# Shaping a minibinder against a DUF4240 domain-containing protein

Our target is a DUF4240 domain-containing protein.

Target sequence: MTWADFWALTATLNGRATEANCHRLAKRLSRRPLPDITAFAEHHAEALYRLDQEQFGSLPVIGMTTETGGPFPQSGDSFLYARCAVVAAGRQTWENALADPAEFAPYTSLDYDGERLLYIPDEAYELATGKEWHRGTRYCYESFSNKEGWPHLRT

Starting binder: RRLRRELVDEGKALVRELQREGRDATLEDVAAFLRRNGLPVDFAEEVRSLAEVFNQAARGDLLVLRAFF

Every structure and binding outcome here comes from computer prediction, and none is measured.

## The binder's C-terminal helix and its surroundings

Trial 1 changes R to M at binder position 66 and F to Y at position 69. R66, in helix 4, packs against the target's L110 and forms a salt bridge with D113, while F69, at the tail, only grazes D77 and Y81. The predicted effect on affinity is detrimental. No reliable pose emerges. Methionine cannot pair with an aspartate, which may be part of the cost.

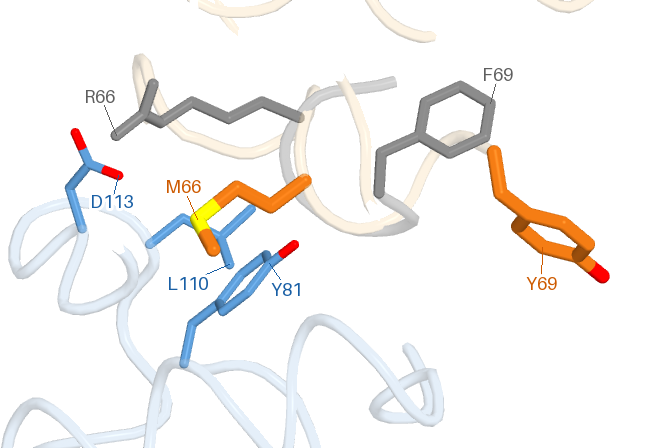
R to M at 66 and F to Y at 69 near target Y81, L110 and D113, with old side chains gray, new ones orange and target residues blue. These views use one predicted model apiece and draw its polar contacts as dashes; only those that persist from model to model count as bonds in the text.

Trial 2 takes R to M at position 2 and A to D at 67. R2 brushes the target's Y81, E115 and Y119, and A67 rests on its M64 and F72. This is likely a poorer binder than the running best. Its placement is uncertain, and I suspect the aspartate, since burying a charge against greasy side chains is costly.

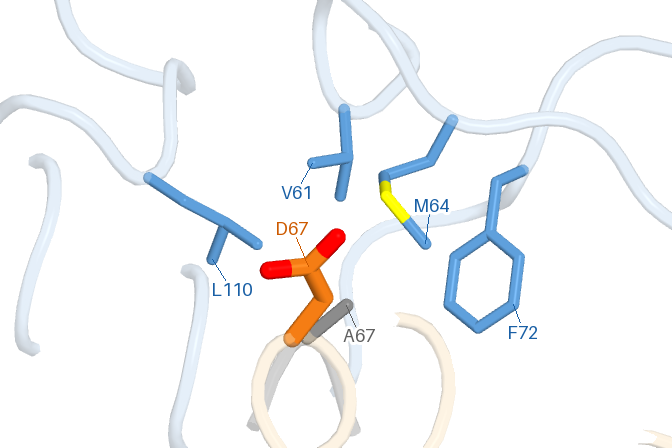
A to D at 67, overlaid on the earlier pose, with target V61, M64, F72 and L110.

Trial 3 tries Q to F at position 56 and R to K at 66. Q56, in helix 3, hydrogen-bonds to the backbone of the target's T65 and lies against E67; R66 pairs with D113. Should we adopt these, we expect the target to be held more weakly. Again there is no dependable pose. Phenylalanine cannot make that hydrogen bond, and lysine keeps the charge but lacks arginine's broad tip, so either could matter.

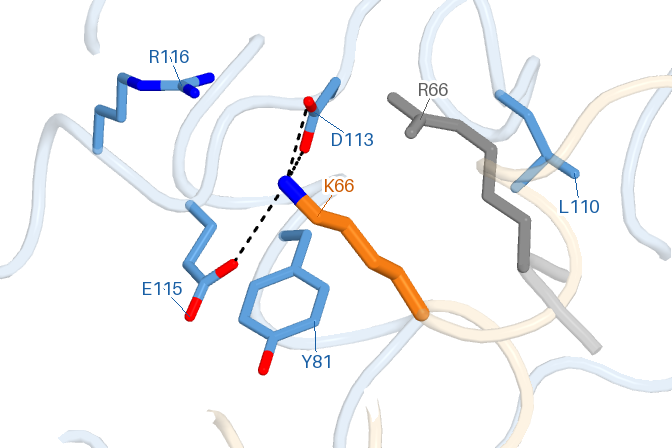
R to K at 66, with target Y81, L110, D113, E115 and R116.

Trial 4 changes A to V at position 44 and V to A at 64, in helices 3 and 4. A44 has no lasting contact with the target, while V64 sits against the target's M64 and F72. The predicted effect on affinity is strongly beneficial, and this becomes the running best. V44 still makes no steady contact, and A64 keeps only F72. Perhaps the smaller side chain lets the helix settle better, though the contacts alone don't explain the gain.

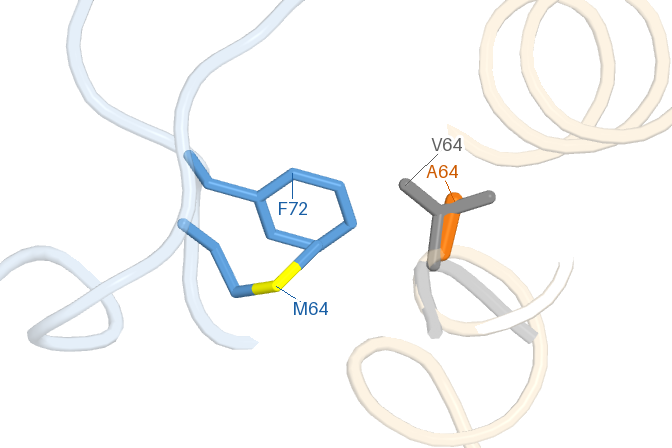
V to A at 64, with target M64 and F72.

## Helix 3 and the neighboring loops

Trial 5 combines L to N at position 7, V to L at 53 and F to Y at 69. L7, in helix 1, has no steady partner on the target, V53 packs against the target's F72, and F69 skims D77, S78 and Y81. The result is likely a much poorer binder than the running best. With no trustworthy pose, we can only speculate: asparagine may destabilize helix 1, or leucine may crowd F72.

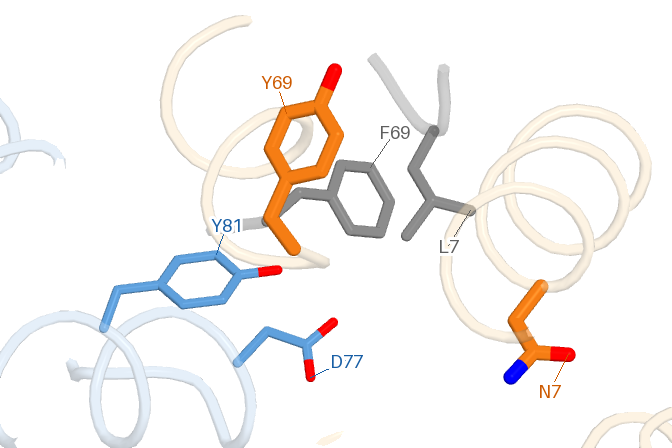
F to Y at 69 and L to N at 7, with target D77 and Y81.

Trial 6 brings F to Q at position 43 and Q to H at 56. F43, in a loop, leans on the target's F144; Q56 bonds to the T65 backbone and touches T66 and E67. With these mutations, the target is predicted to be held far more weakly. The binder finds no convincing position. Histidine may miss the backbone that glutamine reaches, although the aromatic ring at 43 is gone too.

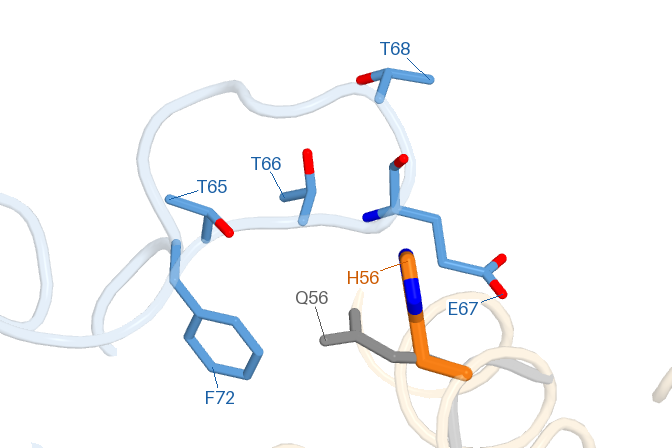
Q to H at 56, overlaid on the earlier pose, with target T65, T66, E67, T68 and F72.

Trial 7 makes three loop mutations: L to T at position 3, L to R at 39 and F to N at 43. L3 lies on the target's Y119, L39 has no steady contact, and F43 meets F144. The expected effect on affinity is strongly beneficial, so we carry all three forward. R39 now forms a salt bridge with the target's D77, while T3 and N43 touch only lightly. The binder's F68 also gains contact with F72, and its R5 no longer sits near the like-charged target R116. Better charge matching is a plausible reason, but we can't credit any one mutation.

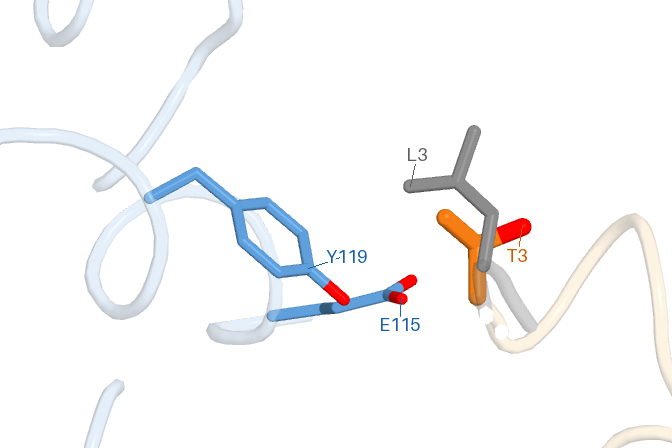
L to T at 3, with target E115 and Y119.

## The N-terminus and the target's acidic residues

Trial 8 changes R to K at position 4 and N to D at 43. R4, in helix 1, packs on the target's Y81, pairs with D113 and makes a backbone hydrogen bond to E115; N43 grazes F144. This is likely a poorer binder than the running best. K4 keeps all three interactions, but D43 drops out of contact and the binder's R66 loses its bridge to D113. Lysine may subtly disturb that shared site, or extra negative charge may suit this acidic surface badly.

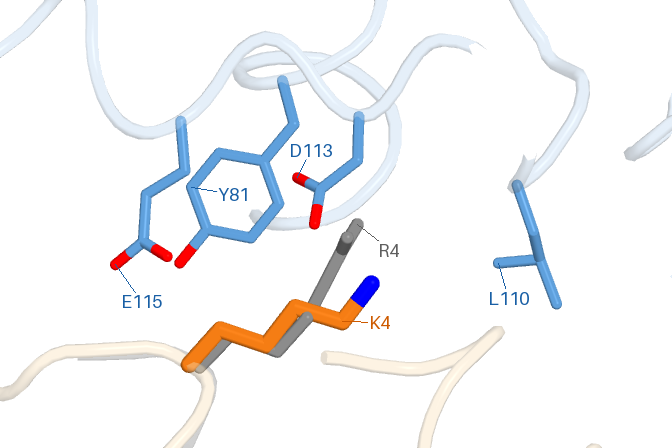
R to K at 4, with target Y81, L110, D113 and E115.

Trial 9 takes R to M at position 1 and R to Y at 39. Both arginines form salt bridges with the target's D77, and R1 also pairs with E142 and hydrogen-bonds to Y81. Should we adopt this pair, the modelled hold on the target is far weaker. No credible pose remains, probably because two positive charges vanish from the same acidic patch.

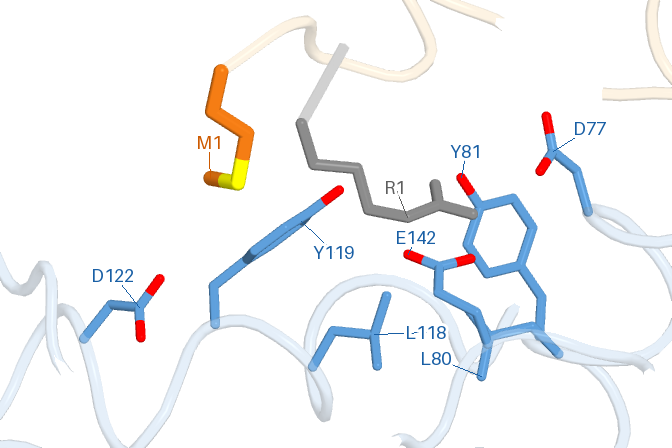
R to M at 1, overlaid on the earlier pose, with target residues including D77, Y81 and E142.

Trial 10 tries T to V at position 3 and R to Y at 4. T3 lightly touches the target's Y81, E115 and Y119, and R4 engages Y81, D113 and E115. The computed effect on affinity is strongly detrimental. The pose is uncertain, but a bulky, neutral tyrosine seems a poor substitute for the charge facing D113.

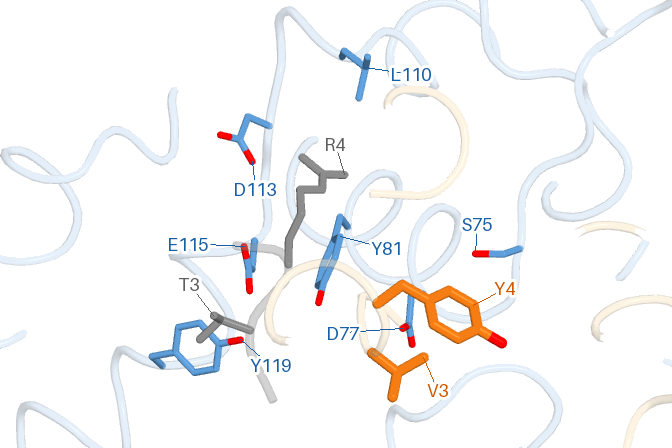
R to Y at 4 and T to V at 3, overlaid on the earlier pose, with target residues including Y81, D113, E115 and Y119.

## Across both ends of the interface

Trial 11 changes R to E at position 66, A to G at 67 and F to Y at 69. R66 meets the target's L110 and D113, A67 nestles among M64, F72 and L110, and F69 brushes D77, S78 and Y81. We likely have a far poorer binder than the running best. It cannot be placed with confidence. Glutamate would repel D113, and glycine would give up packing and loosen the helix.

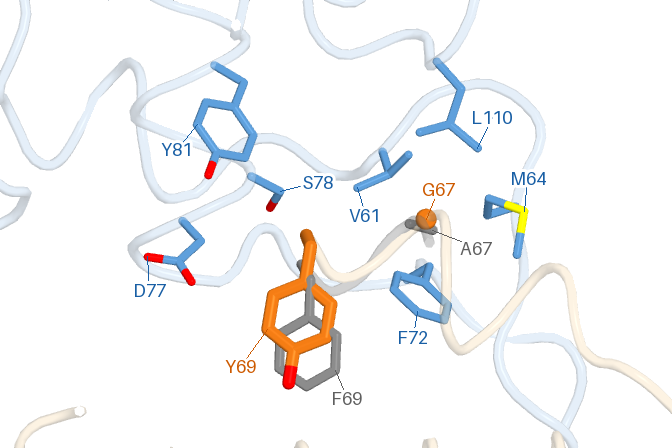
A to G at 67 and F to Y at 69, overlaid on the earlier pose, with target residues including M64, F72, Y81 and L110.

Trial 12 pairs R to H at position 2 with E to I at 46. R2 skims the target's Y81 and Y119. E46, in helix 3, packs against S75 and hydrogen-bonds to the backbone of G76. If these go in, we predict the target is held much more weakly. H2 just reaches Y81, and I46 merely grazes Q74 and S75. The lost hydrogen bond is the likelier cause, since isoleucine's side chain has no polar atoms.

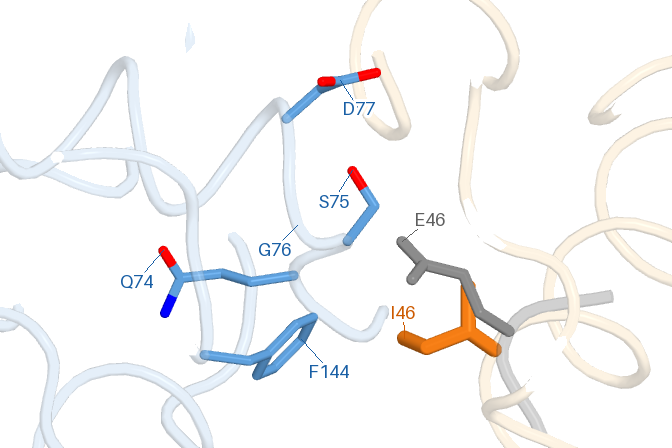
E to I at 46, with target Q74, S75, G76, D77 and F144.

Trial 13 changes R to L at position 1 and N to Y at 43. R1 ties together the target's D77, E142 and Y81, while N43 hardly meets F144. The predicted effect on affinity is detrimental. L1 makes no steady contact, and the binder shifts: Y43 packs on the target's F144, W150 and L153, and the binder's P40 joins it at F144. R4 abandons D113 and E115 for D77 and E142. The new packing apparently fails to make up for the disrupted charge network.

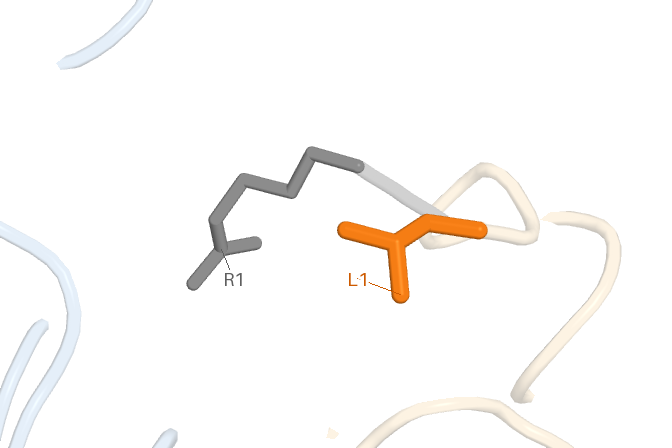
R to L at 1, with the old binder overlaid on the new pose and no target residue near enough to draw.

Trial 14 takes R to H at position 59 and A to G at 64. R59, in helix 3, lies along the target's E67 and forms a salt bridge with it; A64 touches F72. This is likely a much poorer binder than the running best. H59 loses contact and G64 only brushes the target's M64 and F72. The binder's R1 gains L118, but Q56 lets go of T65 and T66, and F68 of F72. A shorter, mostly neutral histidine and a flexible glycine could both loosen this region.

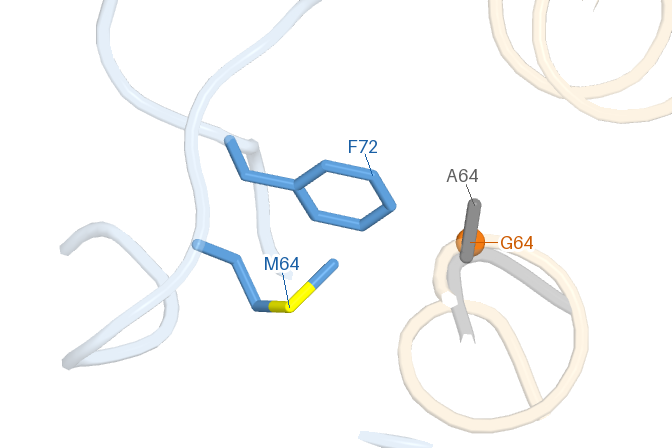
A to G at 64, with target M64 and F72.

Trial 15 changes R to K at position 2 and S to N at 49. R2 grazes the target's Y81 and Y119, and S49, in helix 3, grazes P73. Should we adopt these, we expect the target to be held more tightly, and this becomes the running best. K2 keeps the same faint contacts, while N49 now packs against P73. The longer asparagine may fill a small gap, though lysine could contribute too.

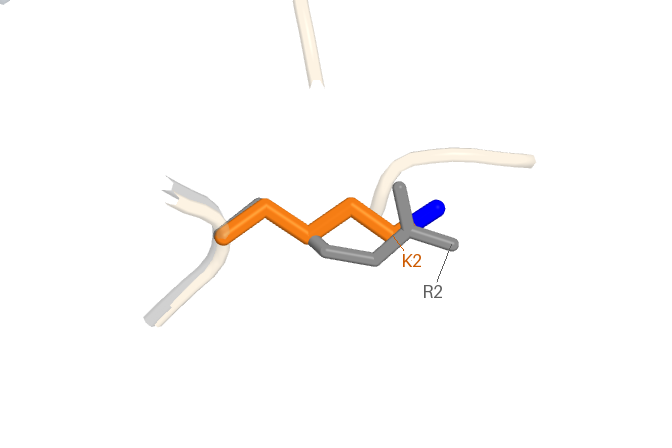
R to K at 2, with no target residue near enough to draw.

Trial 16 tries R to Y at position 1 and E to D at 46. R1 contacts the target's D77, E142, Y81 and L118; E46 packs on S75 and F144 and bonds to the G76 backbone. The modelled effect on affinity is strongly detrimental. Neither new residue holds a steady contact. Tyrosine lacks the charge, and aspartate, one carbon shorter than glutamate, probably lacks the reach.

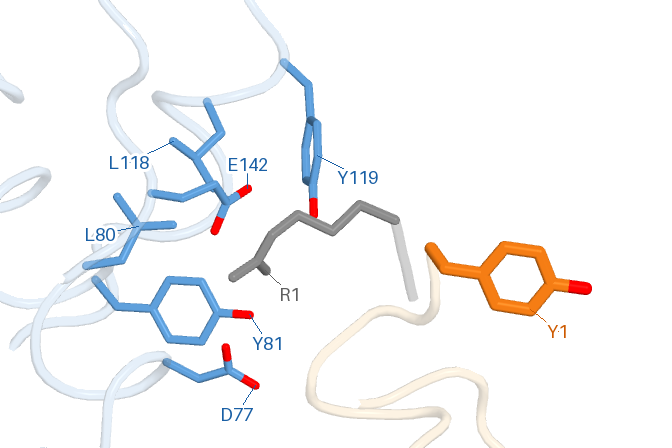
R to Y at 1, with target D77, L80, Y81, L118, Y119 and E142.

Trial 17 brings R to Y at position 59 and A to L at 67. R59 pairs with the target's E67, and the binder's A67 fits against M64, F72 and L110. This is likely a far poorer binder than the running best. Y59 makes no lasting contact, and L67 keeps M64 and F72 but not L110. The binder's N49, V53 and Q56 also lose their links to P73, F72 and T65. Leucine may wedge the surfaces apart just as the salt bridge disappears.

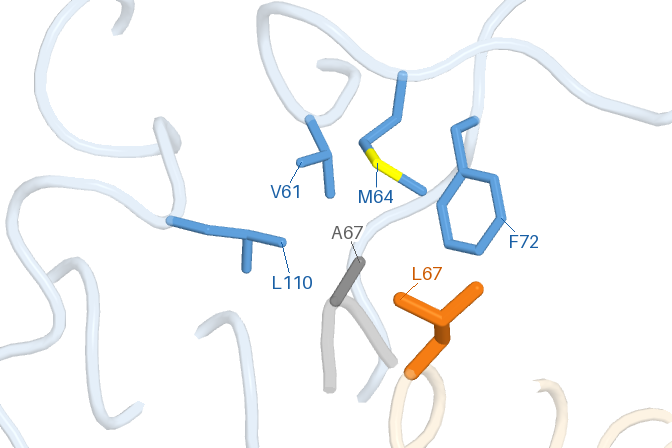
A to L at 67, with target V61, M64, F72 and L110.

## The whole interface

The best design overall comes from trial 15 and includes the mutations of trials 4 and 7. It is predicted to bind far better than the start, with a confidently modelled interface.

Final binder: RKTRRELVDEGKALVRELQREGRDATLEDVAAFLRRNGRPVDNVEEVRNLAEVFNQAARGDLLALRAFF

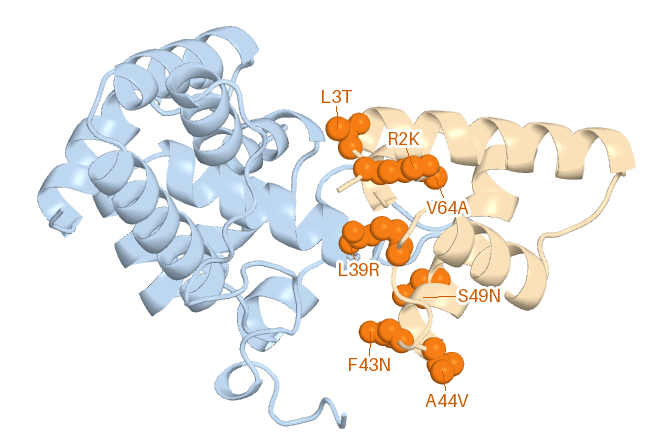
The final complex, with the target pale blue, the binder pale orange and side chains that differ from the start as orange spheres.

So what does this target want? Our mutations always come in groups, so each lesson is an inference. The predictions favor long, positive side chains facing its acidic residues: binder R1 and R39 at D77 and E142, R4 and R66 at D113, and R59 at E67.

Around the target's M64, F72 and L110, they favor compact nonpolar packing, with alanine at binder positions 64 and 67, supported by V53, L63 and F68. Along its loops, they favor polar side chains of the right length: binder E46 and Q56 for the G76 and T65 backbones, and N49 against P73.

They argue against neutralizing or reversing those interface arginines, replacing E46 or Q56, putting glycine in helix 4, and adding bulk or charge at binder position 67.